# Fitting a nanobody to an ACB domain

The surface this nanobody covers is made of helices and the loops between them. One loop offers a greasy methionine and phenylalanine beside an aspartate, while the nearby helices mix leucines with lysines and polar side chains. It belongs to a eukaryotic ACB domain-containing protein. Every structure and binding effect described here is computed, and none has been measured.

Target: MPKTFEEAAAAIKDWNPTNQPSNDDKLTIYALYKQATVGDNNTPRPGMFDLTGKAKHDAWTAKKGLSQEDAKAAYVAEVERQMSVYQ

Starting nanobody: EVQLVESGGGLVRAGGSLRLSCAASLRIGPGYTLTMGWFRQDPGKEREFVAAINLVLDITSYPDSVKGRFTISKDNARNAVYLQMNNLKPEDTAVYYCAVRIENFLRPESRLYWGQGTQVTVSS

Structure prediction before any mutation:
């Protein structure tokens, strides 16, 4: 049985693989989670020193237009993909 | 407790170069990231952003006033960053403060730490 969105989110919370995901993969999980839970990003872009926030903001903004339901499905698939790739 | 060790300041003539360094004595856990960089401050003014680099994402940021003259780089093994300052101008004279922001990709919390400052003086 595939994970529900809630199960995938819970699994990520405690997930600590020895081989850490790439930066792009970390941002993809974050962006899909935000699109799934909030929807389109309407927040202002962070300032020059908040570089992590800029990367997160831009990754979430790139998901604009994806419905919350479709973002939940994409999030689950991405969590399962990353957990199979990173051990 | 986080300690920041800054060095590299001093007196230089206009057109010269200096290299600042800042090392952070800290451990961060998985899923955390560091942004390190510098701000500078003239007496009686607010701190001005100078440069930043995120040690995990490997992205940088500069204001227009220093673009092309200043370059920030990193050494992940030491949690350290270096600011190469070229073609210095009298307007660059200030106390330069190292700053470290610790963040997590999944949690909203962040912590910001400041160094004690190092003087950079650029004479005409």
């Amino acid at each position: 049985m595939p994970k529900t969105f809630e199960e995938a989110a819970a699994a990520i919370k405690d997930w600590n693989p020895t081989n850490q995901p790439s930066n792009d993969d970390k941002l993809t999980i974050y962006a899909l989670y935000k699109q799934a839970t909030v929807g389109d990003n309407n927040t202002p872009r962070p300032g020059m020193f908040d570089l992590t926030g800029k990367a997160k903001h831009d990754a979430w903004t790139a998901k604009k237009g994806l419905s919350q339901e479709d973002a939940k499905a994409a999030y689950v698939a991405e969590v399962e993909r990353q957990m199979s790739v990173y051990q | 407790e986080v300690q920041l060790v800054e060095s590299g300041g001093g007196l230089v003539r206009a057109g010269g170069s200096l290299r600042l360094s800042c090392a952070a004595s800290l451990r961060i856990g998985p899923g955390y990231t560091l942004t390190m960089g510098w701000f500078r401050q003239d007496p009686g003014k607010e701190r001005e952003f100078v440069a930043a680099i995120n040690l995990v994402l490997d992205i940088t940021s500069y204001p227009d006033s220093v673009k092309g003259r200043f370059t920030i780089s990193k050494d992940n093994a030491r949690n350290a960053v270096y600011l190469q300052m070229n073609n210095l101008k009298p307007e660059d004279t200030a106390v330069y403060y190292c700053a470290v922001r610790i963040e997590n990709f999944l949690r909203p919390e962040s912590r910001l730490y400041w160094g004690q400052g190092t003087q950079v003086t650029v004479s005409s």

Numbering runs sequentially along each chain, without an antibody scheme. Mutations are always in the binder, and each variant is built on and compared with the best design so far, called the template.

At the outset, binder T35, F39, F49, A52, A99 and R101 gather around the target's own F49. CDR2 lies against target L51 and N23, and CDR3 reaches target K26, L27 and K56.

1. Is predicted binding weaker or stronger with F105L? Stronger. In CDR3, the phenylalanine rests against target K26, L27 and K56, with a backbone hydrogen bond to K56. Leucine keeps all this and reaches target N23 too, suggesting that a smaller hydrophobic side chain fits better. Binder R101 also gains a salt bridge to target D50, and T33 a hydrogen bond to target T52. This becomes the template.

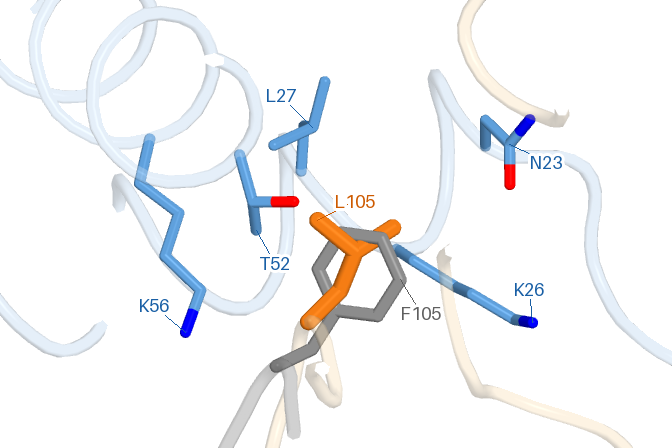
F105L, with the old side chain gray, the new one orange, and target N23, K26, L27, T52 and K56 blue. The close-ups each come from a single predicted structure, whose polar contacts are dashed; some don't hold up in repeat predictions, and the text doesn't count them.

2. Does L105E tighten or loosen the modelled binding? It loosens it greatly, leaving no reliable bound structure. The nearby target lysines might seem to invite glutamate, but the leucine probably uses their carbon stems, along with target L27, as a greasy surface where a charge is costly to bury.

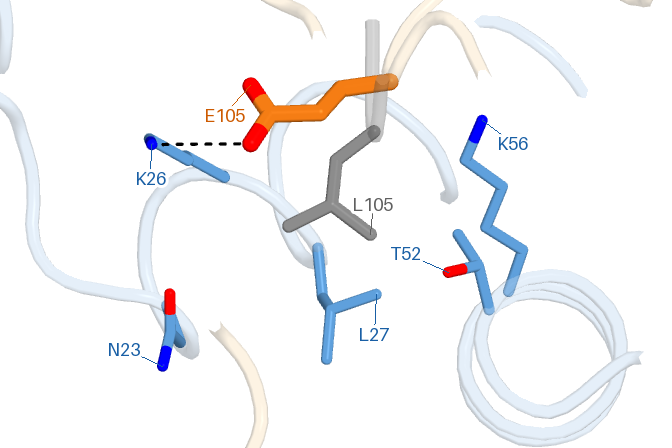
L105E beside target N23, K26, L27 and K56.

3. Does a variant with G31R, E103F, L105E and L112N at least match the template? No, it is predicted to fall far short, with no dependable placement. In the template, CDR1's G31 skims target Q20 and K26, while CDR3's E103 hydrogen-bonds to target T52 and L112 touches target F49. L105E is damaging enough alone, so we learn little about the others.

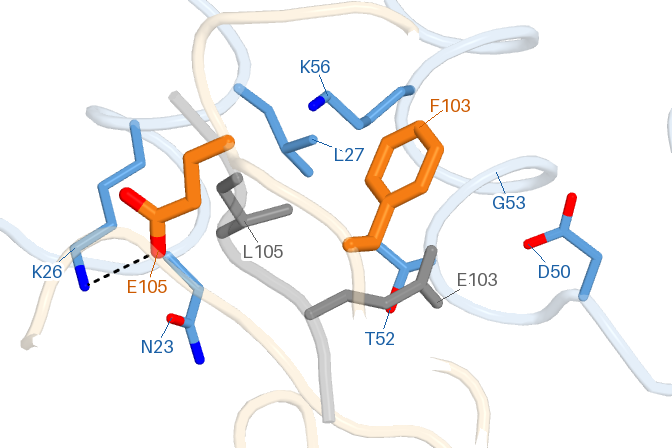
L105E and E103F among target K26, L27, D50, T52 and K56.

4. Would R107T be a step backward? Yes, predicted binding worsens. This CDR3 arginine hydrogen-bonds to the backbone of target K13. Threonine, probably too short to reach, makes a backbone hydrogen bond to target K56 instead, and binder R101 loses its salt bridge to target D50.

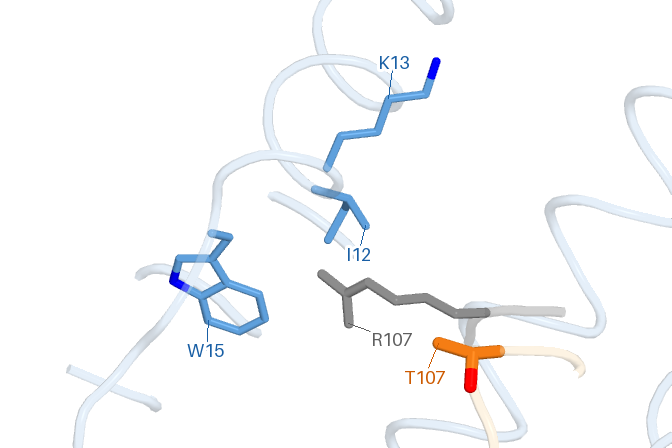
R107T near target I12, K13 and W15.

5. Is R107Q predicted to improve on the template? No, it is a step backward. Glutamine is longer than threonine, yet only grazes target I12, K13 and K56. The bond to K13 and binder R101's salt bridge both go, which suggests that arginine's reach or charge matters in this template.

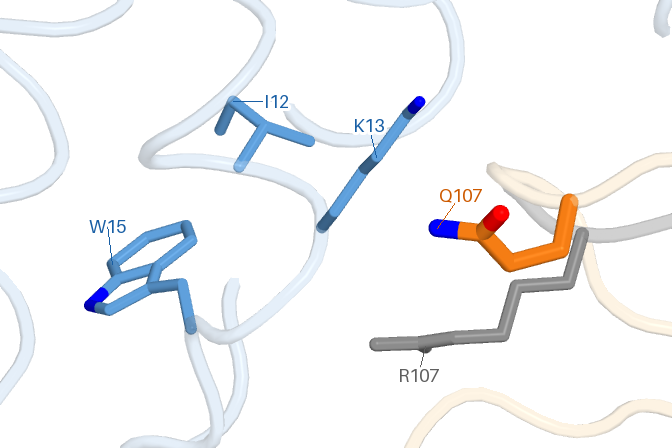
R107Q near target I12, K13 and W15.

6. Would G29R be a gain or a loss for predicted binding? Neither. At this CDR1 position, neither glycine nor arginine makes lasting contact with the target, which may be why so large a change is tolerated. The template keeps its glycine.

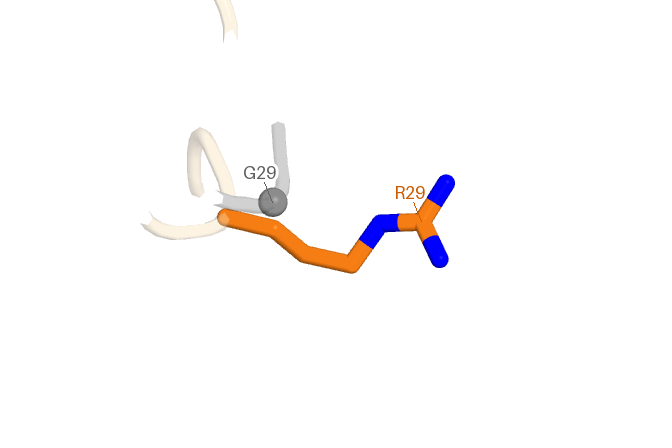
G29R, with no target residue close enough to draw.

7. Is the binder predicted to be weaker or stronger with E103S? About the same. The CDR3 glutamate hydrogen-bonds to target T52 but sits near the like charge of target D50. Serine removes that repulsion and still touches T52, while the hydrogen bond and binder R101's salt bridge disappear. These effects may cancel, and the template is unchanged.

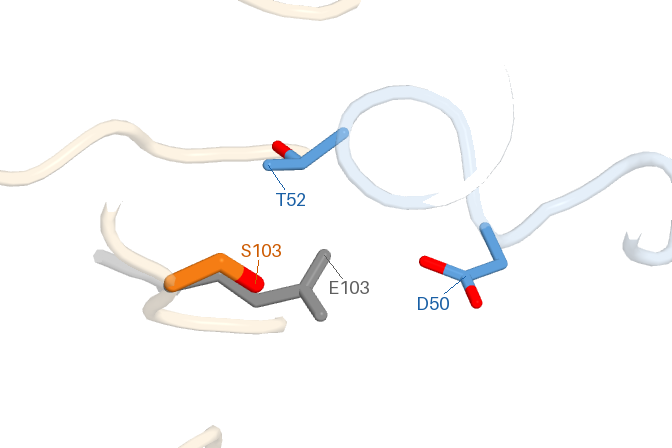
E103S beside target D50 and T52.

8. With L105Y, is binding tightened or loosened? Loosened sharply, by the look of the prediction, which finds no convincing complex. Phenylalanine is accommodated here in the starting design, so the ring alone is an unlikely culprit. Tyrosine's hydroxyl may be too bulky or polar for the space between target K26, L27 and K56.

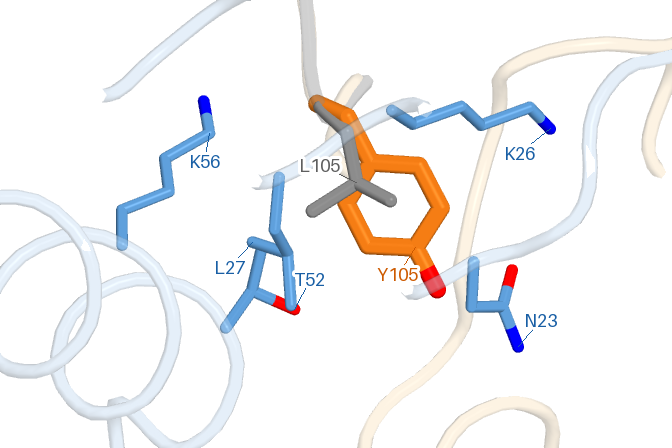
L105Y beside target N23, K26, L27 and K56.

9. Can P30V, G31P, L57F and I59V together hold the template's level? No, they fall far below it in the prediction, and the binder's position becomes uncertain. In the template, CDR1's P30 leans on target Q20, while CDR2's L57 and I59 meet target N23 and L51. Moving a proline could reshape CDR1 and a phenylalanine could crowd N23, but no single mutation can be blamed.

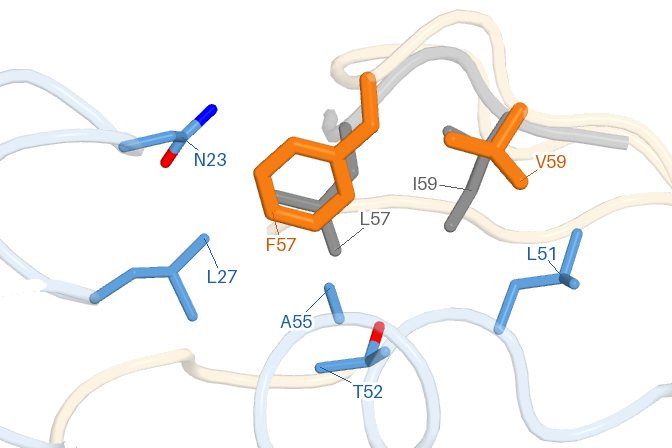
L57F and I59V near target N23, L27, L51 and T52.

10. Would L112I set the binder back? Yes, modelled binding worsens. The CDR3 leucine lies against target F49, and isoleucine has no lasting target contact. Branching closer to the backbone probably puts its bulk in the wrong place. Binder V56 also loses its backbone hydrogen bond to target N23.

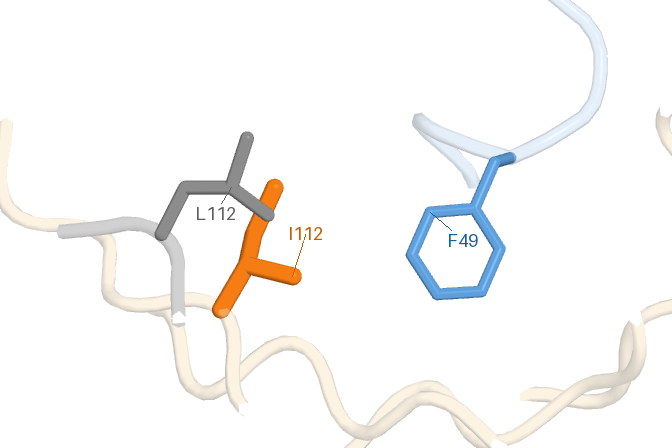
L112I beside target F49.

11. Does L106F count as a predicted improvement? No, it does worse. This CDR3 leucine touches target I29, and phenylalanine extends to target I12, P21 and K26 as well. However, binder L105 loses touch with target L27 and K56, and T33 loses its hydrogen bond to target T52. The ring seems to make room at its neighbor's expense.

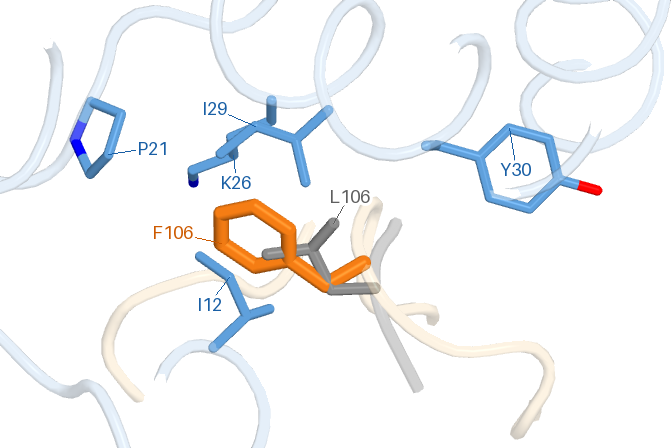
L106F among target I12, P21, K26, I29 and Y30.

12. Is N54K a gain or a loss? A large predicted loss, without a credible binding arrangement. The CDR2 asparagine nestles against target L51 and hydrogen-bonds to target T52. A long, charged lysine probably cannot do either job in that space.

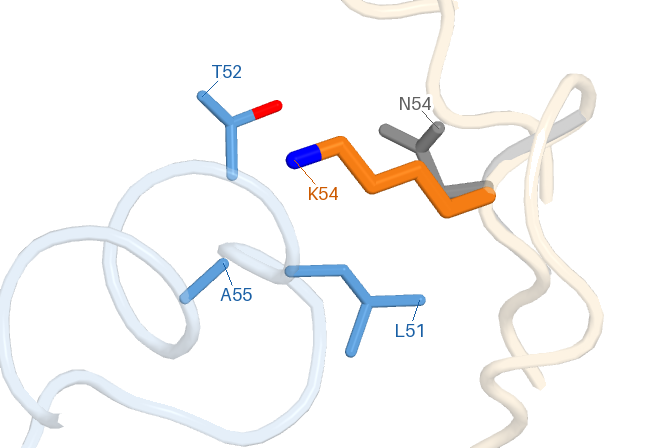
N54K overlaid on the template's pose, near target L51, T52 and A55.

13. Weaker or stronger with G37F? Far weaker in the model, which cannot settle on a complex. This CDR1 glycine only brushes target F49. Its lack of a side chain may be what leaves room for the target's ring, so adding another ring would crowd it out.

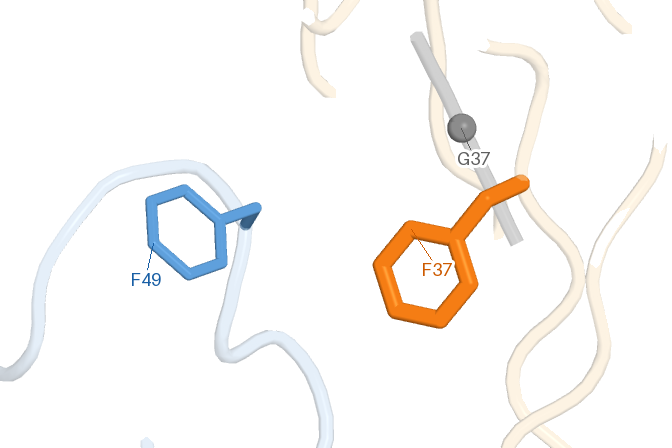
G37F beside target F49.

14. Does R107S tighten or loosen the predicted grip? It loosens it. Like threonine, serine gives up the bond to target K13 for a backbone bond to target K56. Binder R101's salt bridge survives this time, so the loss shared by all these replacements, and the likelier explanation, is the K13 bond.

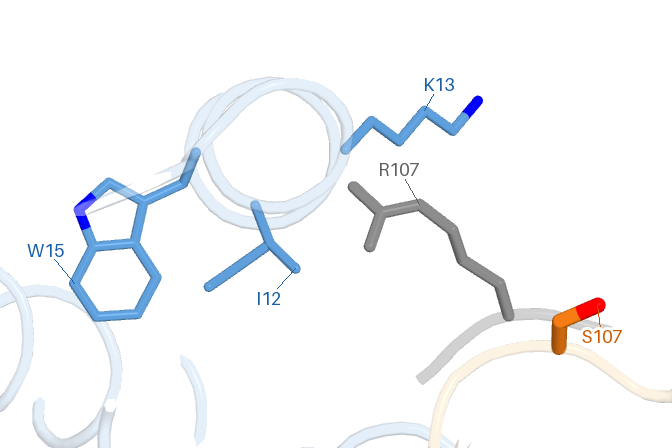
R107S near target I12, K13 and W15.

15. Does the combination of G31N, V56Q, R107T and P108D keep up with the template? Yes, and it is predicted to surpass it by far. In CDR3, P108 has no lasting target contact, whereas D108 forms a salt bridge with target K34 and a hydrogen bond to target Y30. In CDR1, N31 turns glycine's glancing contact with target K26 into a hydrogen bond, and binder P30 gains a backbone bond to the same lysine. T107 again trades target K13 for K56, and CDR2's Q56 only skims target N23, where valine has a backbone bond. The new polar pairings plausibly drive the gain, though none is tested alone. All four mutations enter the template, including R107T, which hurts by itself.

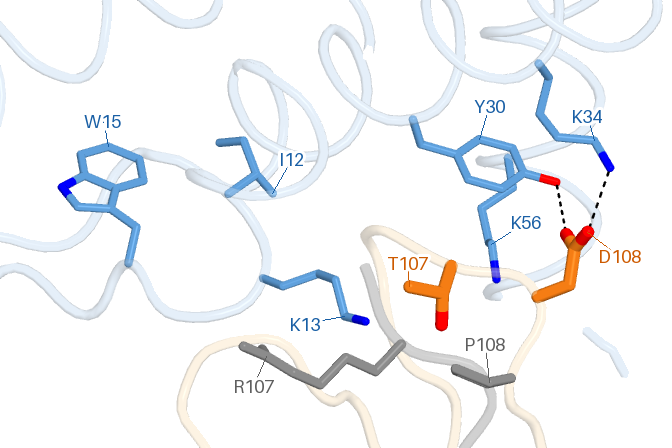
R107T and P108D near target K13, Y30, K34 and K56.

16. Would N54G, I59V, E103H and L106Q be a step backward? Yes, predicted binding declines. H103 replaces a repulsion with hydrogen bonds to target D50 and K56, and V59 keeps its contact with target L51. But G54 loses the bond to target T52 and most of its hold on L51, while Q106 lets go of target I29. Those losses may outweigh the histidine's new bonds.

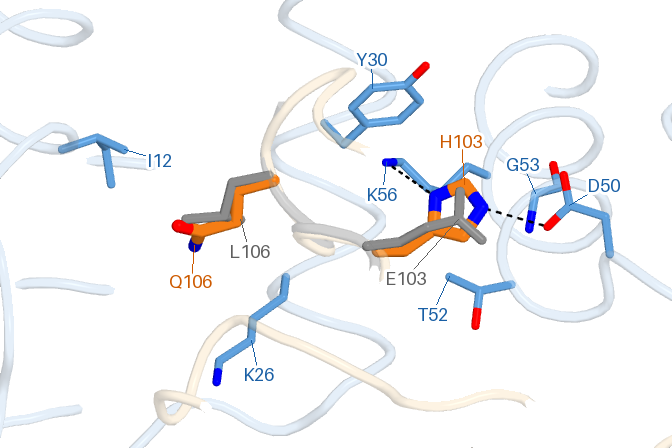
E103H and L106Q near target K26, Y30, D50, T52 and K56.

17. Is E103S predicted to improve on the current template? Yes, it is an improvement. Serine stays against target T52 and removes the negative charge near target D50, giving up a hydrogen bond to the backbone of target G53. Unlike in variant 7, the glutamate has no bond to T52 to lose, and binder R101 keeps its salt bridge, which may explain the different result. S103 joins the template.

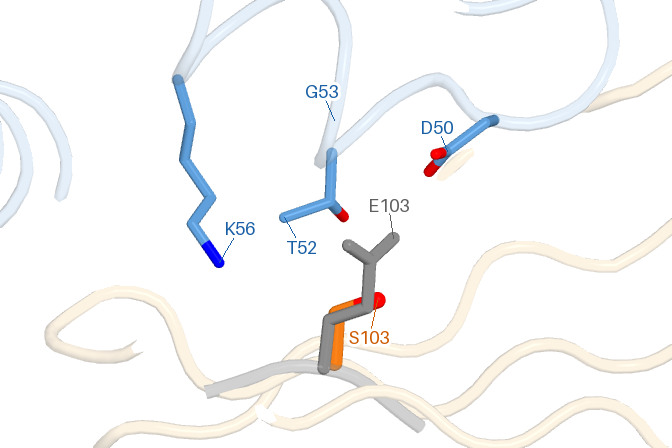
E103S beside target D50, T52, G53 and K56.

18. Do I53R, N54S, S61P and N104S add up to a gain or a loss? A predicted loss. In CDR2, S54 still touches target L51 but drops the bond to target T52. P61 meets L51 at the cost of serine's hydrogen bond to the backbone of target M48. R53, like isoleucine, only grazes L51, and CDR3's S104 keeps the backbone bond to target K56. The missing hydrogen bonds are plausible causes, but cannot be separated.

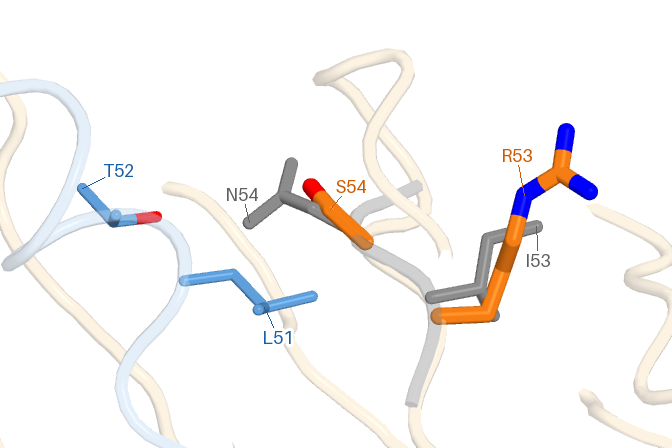
N54S and I53R near target L51 and T52.

19. Is predicted binding weaker or stronger with P30H? Neither. In CDR1, histidine rests on target Q20 and makes a backbone hydrogen bond to target K26, just as proline does. These contacts apparently do not need proline, but the template keeps it.

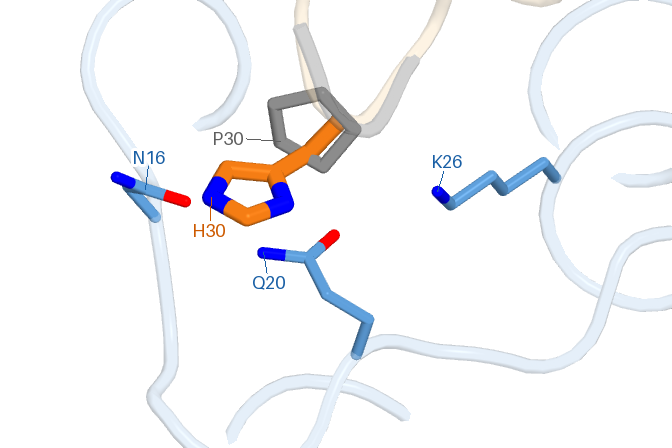
P30H near target N16, Q20 and K26.

The best design overall is variant 17, which carries G31N, V56Q, E103S, F105L, R107T and P108D. It is predicted to bind far better than the starting nanobody, with a confidently modelled interface in which Q56 makes the backbone bond to target N23.

Final nanobody: EVQLVESGGGLVRAGGSLRLSCAASLRIGPNYTLTMGWFRQDPGKEREFVAAINLQLDITSYPDSVKGRFTISKDNARNAVYLQMNNLKPEDTAVYYCAVRISNLLTDESRLYWGQGTQVTVSS

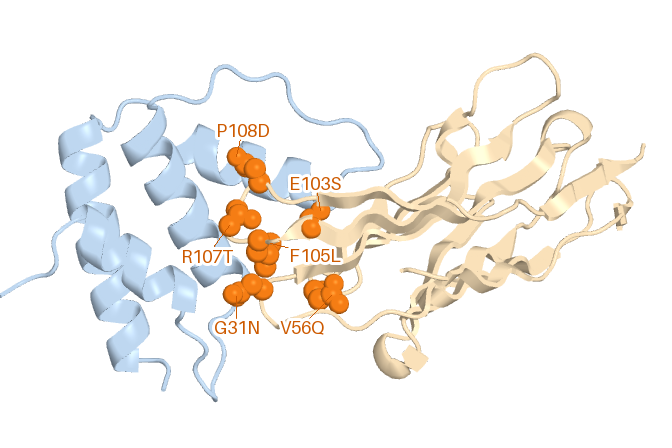
The final complex, with the target pale blue, the binder pale orange, and side chains that differ from the start as orange spheres.

What does this target want from a binder? The predictions favor a close-fitting cradle for target F49 and L51, with glycine at binder position 37 and leucine at 112. They favor leucines at 105 and 106, facing target K26, L27 and I29. Asparagine at 54 suits target L51 and T52, and every variant that replaces it fares worse.

Around those contacts, the predictions favor matched polar partners: binder R101 for target D50, a small neutral serine at 103 and, as part of a jointly tested set, D108 for target K34 and Y30 with N31 for target K26. They argue against glutamate or tyrosine at 105, a ring at 37 or 106, lysine at 54, and replacing R107 without other changes.